The target was the FAD assembly factor SdhE from Pseudomonadota.

Target sequence: MTGDAELETRRKRLLYRSVYRGNKENDILLGQFAQAHIEGFGALELDQYERLLNTSDNDIFDWITGKADVPPEADTPVLRQLLAFKVRF

Starting nanobody, numbered sequentially: EVKLVESGGGLVQPGGSLRLSCAASGSSSILHLMGWYRQTPGKQRDLVADITLDGITDYGDSVKGRFTISRDNTKNTVYLQMNSLKPEDTAVYYCYGKRGVLNEYWGQGTQVTVSS

Co-folded model of the target and the binder:
Amino acid sequence: MTGDAELETRRKRLLYRSVYRGNKENDILLGQFAQAHIEGFGALELDQYERLLNTSDNDIFDWITGKADVPPEADTPVLRQLLAFKVRF
Amino acid sequence: EVKLVESGGGLVQPGGSLRLSCAASGSSSILHLMGWYRQTPGKQRDLVADITLDGITDYGDSVKGRFTISRDNTKNTVYLQMNSLKPEDTAVYYCYGKRGVLNEYWGQGTQVTVSS
């Protein structure tokens, strides 16, 4: 399997995880975000995005609503792009 | 609560330039997106430009190549350099910001008029 094929497989897997988390607001946001951006993600961005997807739904919801600030250890370029994303609910 | 204060509007001749500024203040002023919308009477607000914390920009089609958005994260301030102004750019320009995905903030608006 080539490096491009491995990245494409990873993108498809993470797109699936973005849509099927079980929290309606997070699924809509992450699904739209992934659909708009994931084809442009290389290995570094996919690492950052996977870390975000491993984050609890409660933490993600608190960040997207502004209820909590993002802690420094979670503050990646991909998360900053997510929080700037113009979602349609 | 976050407050957005615009400045720099005014009257200018066609072909002229203006620079808008918008400063954000409030307790926690981390705005993941800042930018500008404009509105003419009878129309909805249209995106002029916005910019992320990391400097990623988006522009309305009618202003690409003429307007440049920038931000200074240490001052929580966004700037819009408007060059080659046309009468069609006449509008009220609103500063816009988001904290997270769902908290939106709007300035009071500043009038830009392009007329001979």

All structures and binding effects below were computed rather than measured, and may be mistaken.

The L33V/V101P mutant ranked about level with the starting nanobody, which remained the reference. In CDR1, the shorter Val33 still touched target Ala84 but no longer reached Lys86. In CDR3, Pro101 kept most of valine's hydrophobic contacts, but lost target Val87 and the backbone hydrogen bond to Ile64, which proline cannot donate. New contacts from binder Leu102 and Asn103 may have compensated.

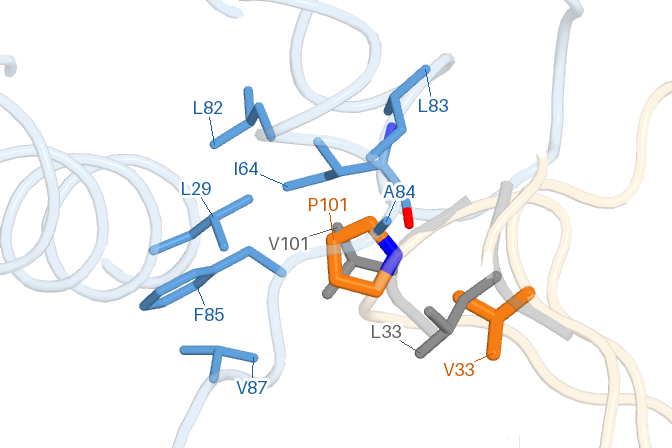
V101P and L33V near target Leu29, Ile64 and Ala84, with old side chains gray, new ones orange and target residues blue. Each close-up shows one of several predicted models, with close polar atoms joined by dashes; a bond that most other predictions lack is treated as absent in the text.

H32M/D54I/L102M scored far below the reference. Its placement on the target was too uncertain to assign contacts. In CDR2, Asp54 had formed a salt bridge with target Arg80, which isoleucine cannot make. The methionines replaced His32, beside target Leu83 and Ala84, and Leu102, against Thr65 and Phe89, and may also have contributed.

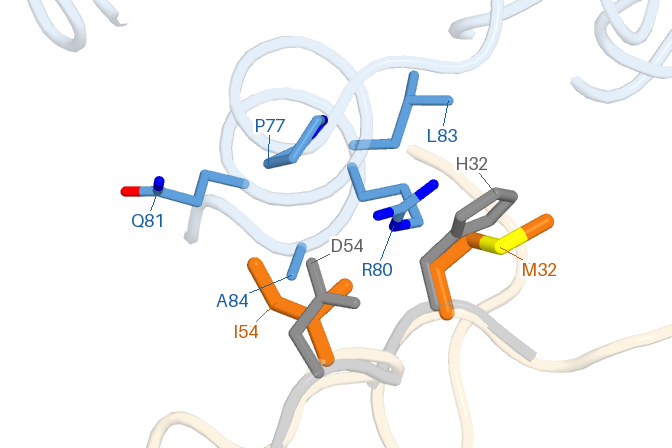
D54I and H32M, overlaid on the reference pose, near target Arg80, Leu83 and Ala84.

H32Y/D50E/V101A ranked higher and became the reference. Tyr32 retained histidine's contacts with target Leu83 and Ala84 while extending to Arg80. Glu50 preserved the salt bridge to target Lys86, although binder Asp58 lost its own. Ala101 gave up some hydrophobic contact but formed backbone hydrogen bonds with both target Ile64 and Leu83, where valine had bonded only to Ile64. A smaller side chain may have let the loop settle closer, though no substitution could be credited alone.

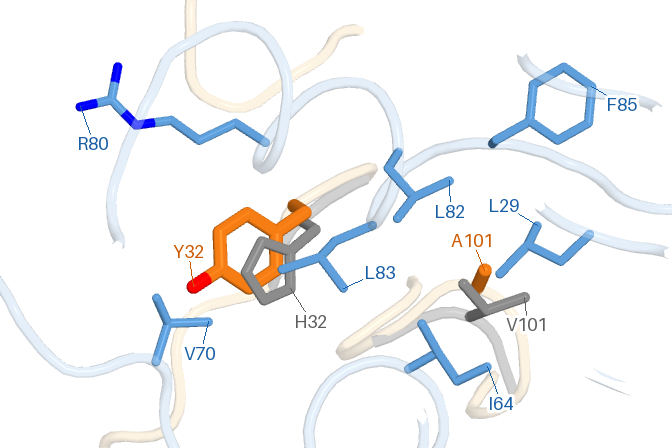
V101A and H32Y near target Leu29, Ile64, Arg80 and Leu83.

Y96D/R99N/N103L was a poorer predicted binder than this reference. Arg99 had paired with target Asp69 and hydrogen-bonded to the Gly66 backbone, whereas the shorter, neutral Asn99 only grazed Gly66. Leu103 still touched target Thr65 but lacked the amide that had bonded to its backbone. Asp96 lost tyrosine's faint contact with target Lys86. The missing polar bonds from CDR3 offered the likeliest explanation.

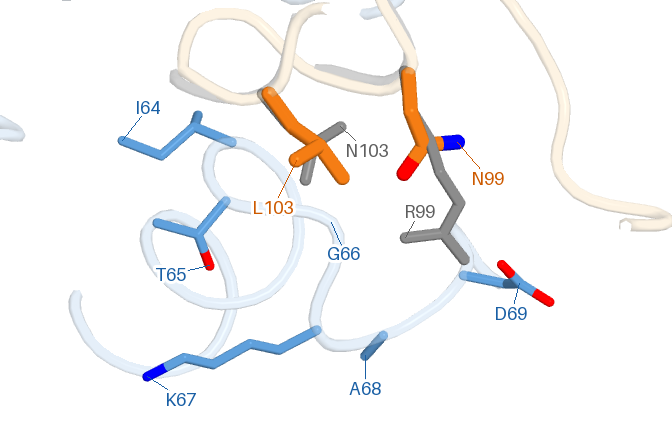
N103L and R99N near target Thr65, Gly66 and Asp69.

L33N/L102H ranked far lower than the reference and could not be placed reliably. Leu33 had rested against target Ala84 and Lys86, and Leu102 against Glu25, Ile64, Thr65 and Phe89. Both substitutions put polar groups where leucine had supplied a nonpolar surface, which may have suited these sites poorly.

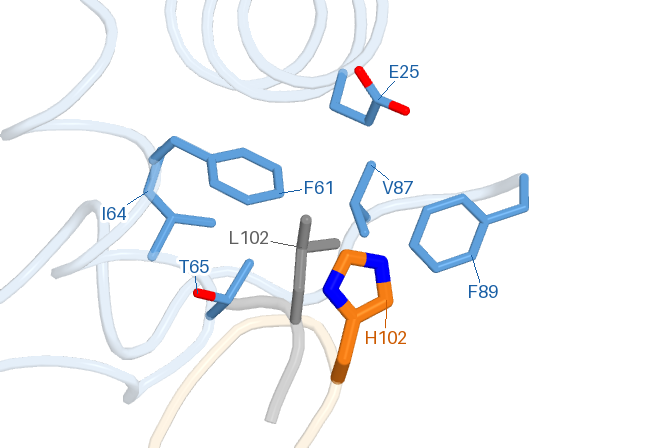
L102H near target Glu25, Ile64, Thr65 and Phe89.

T52I/N103Q also scored far below the reference. Ile52 in CDR2 made fuller contact with target Ala84 than threonine had, but Gln103 lost the hydrogen bond to the Thr65 backbone and merely brushed Ile64 and Thr65. Glutamine carries the same amide as asparagine, so its extra length may have misplaced that group. Binder Leu33 also lost touch with target Lys86.

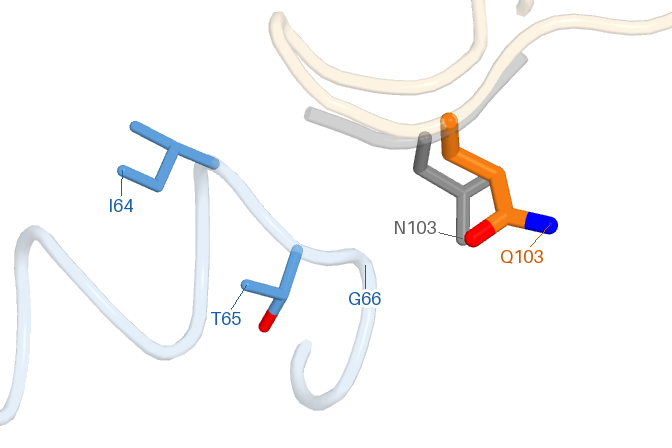
N103Q near target Ile64, Thr65 and Gly66.

L53Q/Y96F/K98N was a much poorer predicted binder than the reference. Gln53, like leucine, only skimmed target Arg80, while Phe96 lay more fully against Lys86 than tyrosine had. Asn98 exchanged lysine's contact with target Ala84 for a hydrogen bond to the Leu83 backbone. These contacts did not explain so large a drop.

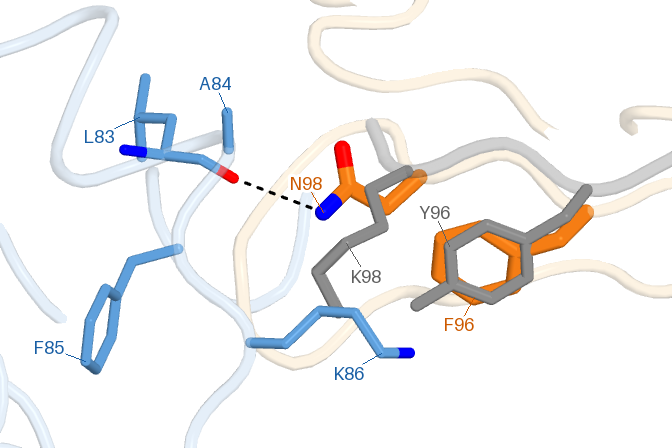
K98N and Y96F near target Leu83, Ala84 and Lys86.

E50D/Y96S scored above the reference and replaced it, with Tyr32 and Ala101 carried forward. The restored Asp50 kept the salt bridge to target Lys86, and binder Asp58 regained its bridge to that lysine as binder Tyr37 lost a hydrogen bond to it. Ser96 made no lasting target contact. The shorter acid, the removal of the nearby ring, or both may have let Lys86 sit between two carboxylates.

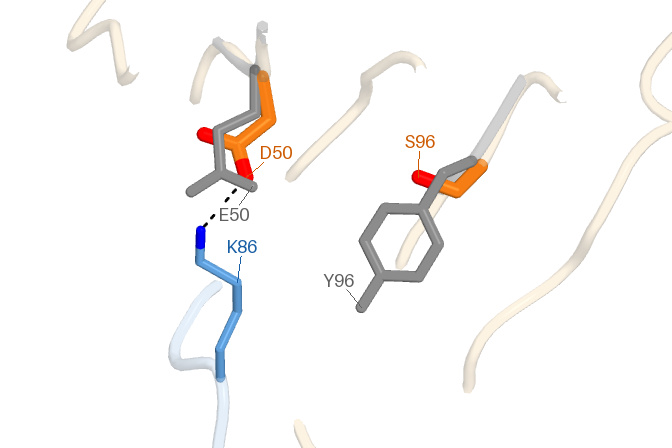
E50D and Y96S near target Lys86.

Y32H/L102I ranked lower than the new reference. His32 touched only target Leu83, where tyrosine had spanned Arg80, Leu83 and Ala84. Ile102 reproduced leucine's contacts, but neighboring Ala101 lost its backbone hydrogen bond to target Leu83. The result was consistent with a benefit from Tyr32, although isoleucine's branching could also have disturbed CDR3.

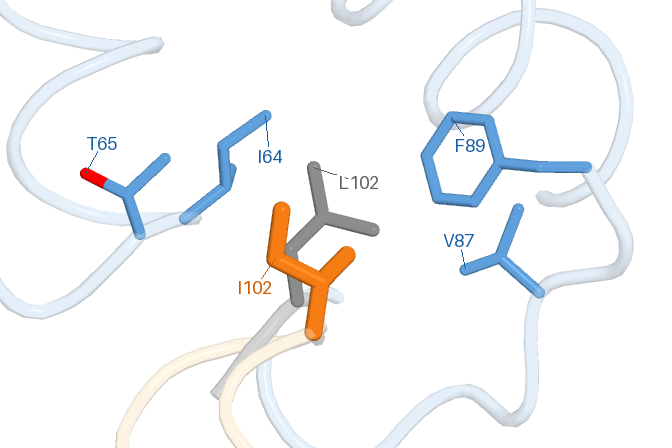
L102I near target Ile64, Thr65 and Phe89.

R99S/A101L ranked far below the reference. Leu101 kept both backbone hydrogen bonds and added hydrophobic contacts with target Ile64, Leu82 and Val87. Ser99, however, lost the salt bridge to target Asp69 and the bond to Gly66, leaving only a glancing contact with Trp63. Either that loss outweighed the extra packing, or the bulkier leucine was itself a burden.

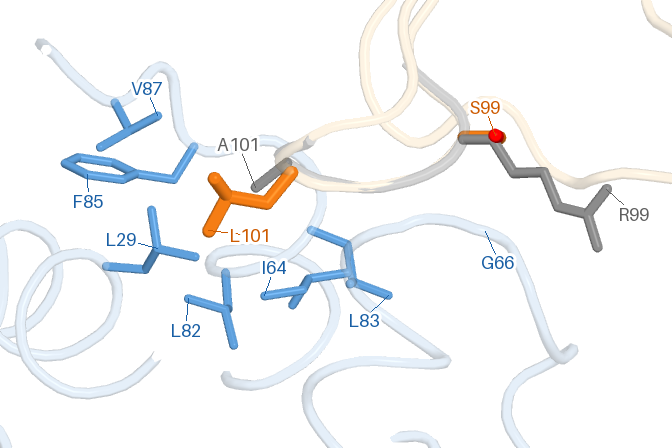
A101L and R99S near target Leu29, Ile64, Gly66 and Leu82.

L33F/D54L/A101F was a far poorer predicted binder than the reference, with no dependable binding geometry. Leucine at 54 removed the charge that had paired with target Arg80. The phenylalanines added bulk at 33, beside target Ala84 and Lys86, and at 101, where a ring might have crowded Leu29 and disrupted the close backbone pairing.

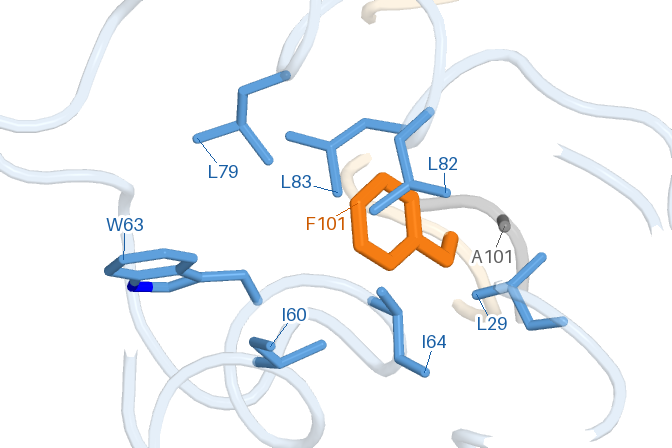
A101F, overlaid on the reference pose, near target Leu29, Ile64 and Leu83.

D50W/L102Y scored far below the reference, and its position on the target was unresolved. Tryptophan removed one of the two acids that had held target Lys86. Tyrosine placed a larger ring with a polar tip where leucine had fitted against target Ile64, Thr65 and Phe89. Lost charge pairing and crowding were both plausible causes.

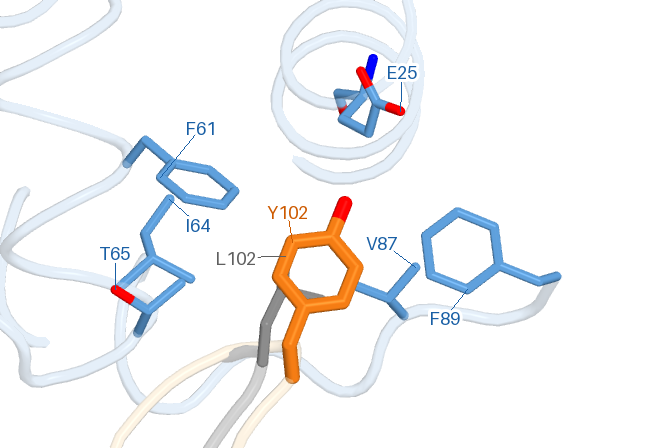
L102Y near target Ile64, Thr65 and Phe89.

T52L/D54Y/R99S ranked much lower than the reference and yielded no trustworthy complex. Thr52 had made only marginal contact with target Ala84, but Asp54 and Arg99 had formed salt bridges with target Arg80 and Asp69, respectively. Their neutral replacements could sustain neither, probably depriving both CDR2 and CDR3 of an anchor.

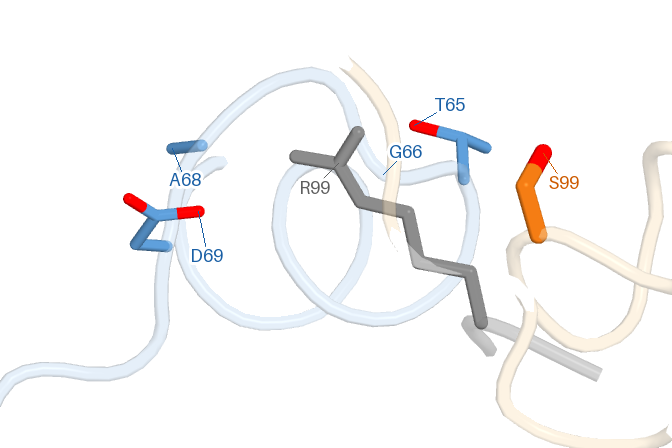
R99S near target Gly66 and Asp69.

S29K/D58W/G100L fell far below the reference in the ranking, and its contacts could not be established. Binder Ser29 had lightly touched target Asp69, so lysine offered a complementary charge, but Trp58 removed a salt bridge to target Lys86. Gly100 had lain near target Trp63, Ile64 and Leu83, where leucine may have needed too much room or restricted the loop's bend.

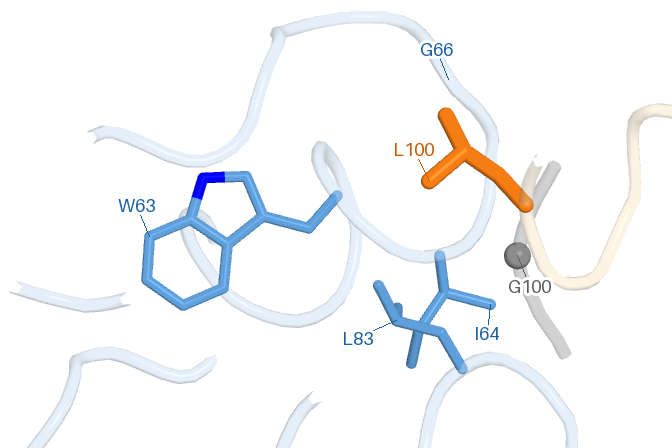
G100L near target Trp63, Ile64 and Leu83.

S29N/Y32F/L33W, confined to CDR1, scored far below the reference and lacked a reliable orientation. Asn29 altered a position with little target contact. Phe32 retained a ring but dropped the hydroxyl of the tyrosine that had reached target Arg80, while Trp33 added considerable bulk beside target Ala84 and Lys86. Their separate effects remained unknown.

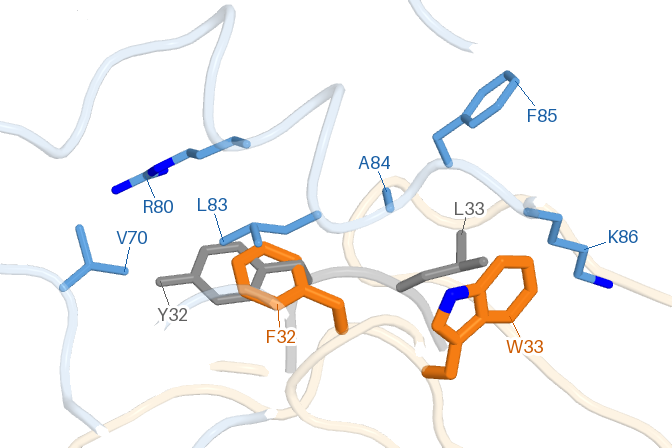
Y32F and L33W near target Arg80, Leu83, Ala84 and Lys86.

D50R/D54L was a much poorer predicted binder than the reference, and its placement was uncertain. Both CDR2 aspartates had faced positive charges on the target. Arg50 would be expected to repel Lys86, and Leu54 could not pair with Arg80, so the drop probably reflected lost charge complementarity.

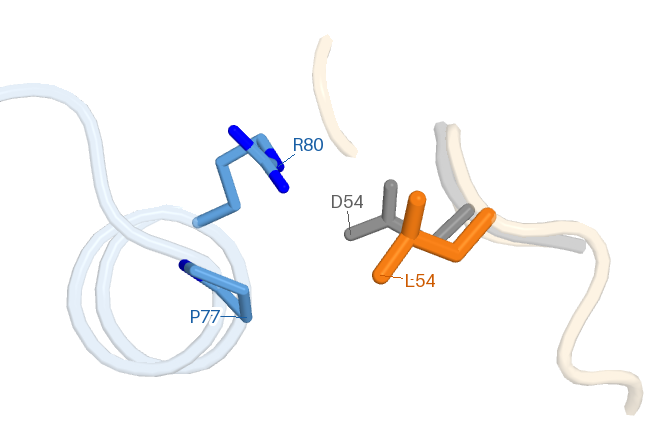
D54L, overlaid on the reference pose, near target Pro77 and Arg80.

D54G/L102F ranked far lower than the reference. Phe102 preserved leucine's contacts, including the backbone bond to target Ile64, and also reached Glu25, Leu29 and Val87. Gly54 lost both the salt bridge and the packing against target Arg80. The broader contact at 102 did not make up for this, and the ring may have carried its own cost.

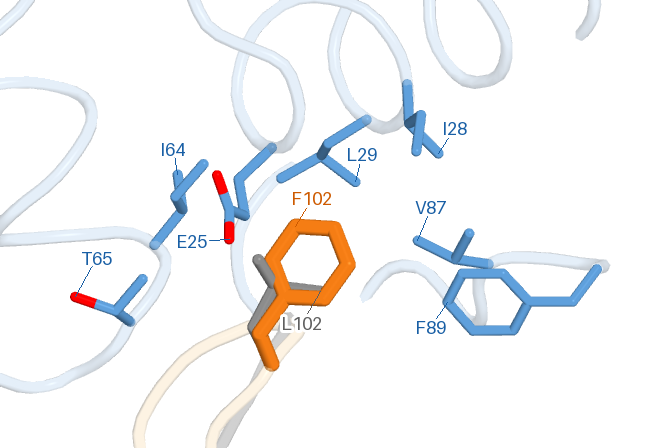
L102F near target Glu25, Leu29, Ile64, Val87 and Phe89.

Y32I/L33M/R99H scored far below the reference, with no well-defined interface. Ile32 removed the ring spanning target Arg80, Leu83 and Ala84, and Met33 put a more flexible chain beside Ala84 and Lys86. Histidine at 99, shorter than arginine and mostly neutral, was unlikely to maintain the salt bridge to target Asp69.

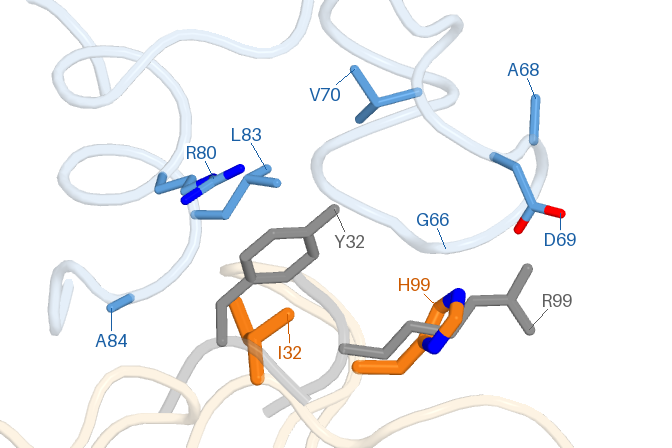
Y32I and R99H near target Gly66, Asp69, Arg80 and Leu83.

The best design overall was the reference established by E50D/Y96S. With position 50 back to aspartate, it differed from the start by H32Y/Y96S/V101A. It was a far better predicted binder than the starting nanobody, and its interface was modelled with confidence.

Final sequence: EVKLVESGGGLVQPGGSLRLSCAASGSSSILYLMGWYRQTPGKQRDLVADITLDGITDYGDSVKGRFTISRDNTKNTVYLQMNSLKPEDTAVYYCSGKRGALNEYWGQGTQVTVSS

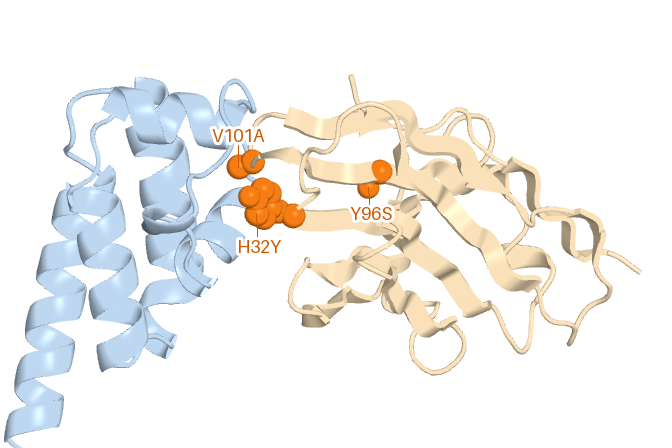
The final complex, with the target pale blue, the binder pale orange and the side chains that differ from the start shown as orange spheres.

Because substitutions were always combined, the preferences at individual positions were inferences. The predictions favored a binder that met the target's charges with opposite ones: Asp50 and Asp58 at target Lys86, Asp54 at target Arg80, and Arg99 at target Asp69. Every mutant that replaced one of these with a neutral or oppositely charged residue ranked lower.

In CDR3, the predictions favored a small Ala101, with its backbone bonded to target Ile64 and Leu83, flanked by a flexible Gly100 and by Leu102 against target Ile64, Thr65 and Phe89. Asn103 supplied a short amide for the target's Thr65 backbone. In CDR1, Tyr32 covered target Arg80, Leu83 and Ala84, and a medium-sized hydrophobic Leu33 lay against Ala84 and Lys86. A small serine at 96 fitted the best design without contacting the target steadily.

The predictions argued against large side chains at 33 and 100 to 102, and against lengthening or removing the amide at 103. Above all, they disfavored trading a salt bridge for extra hydrophobic contact.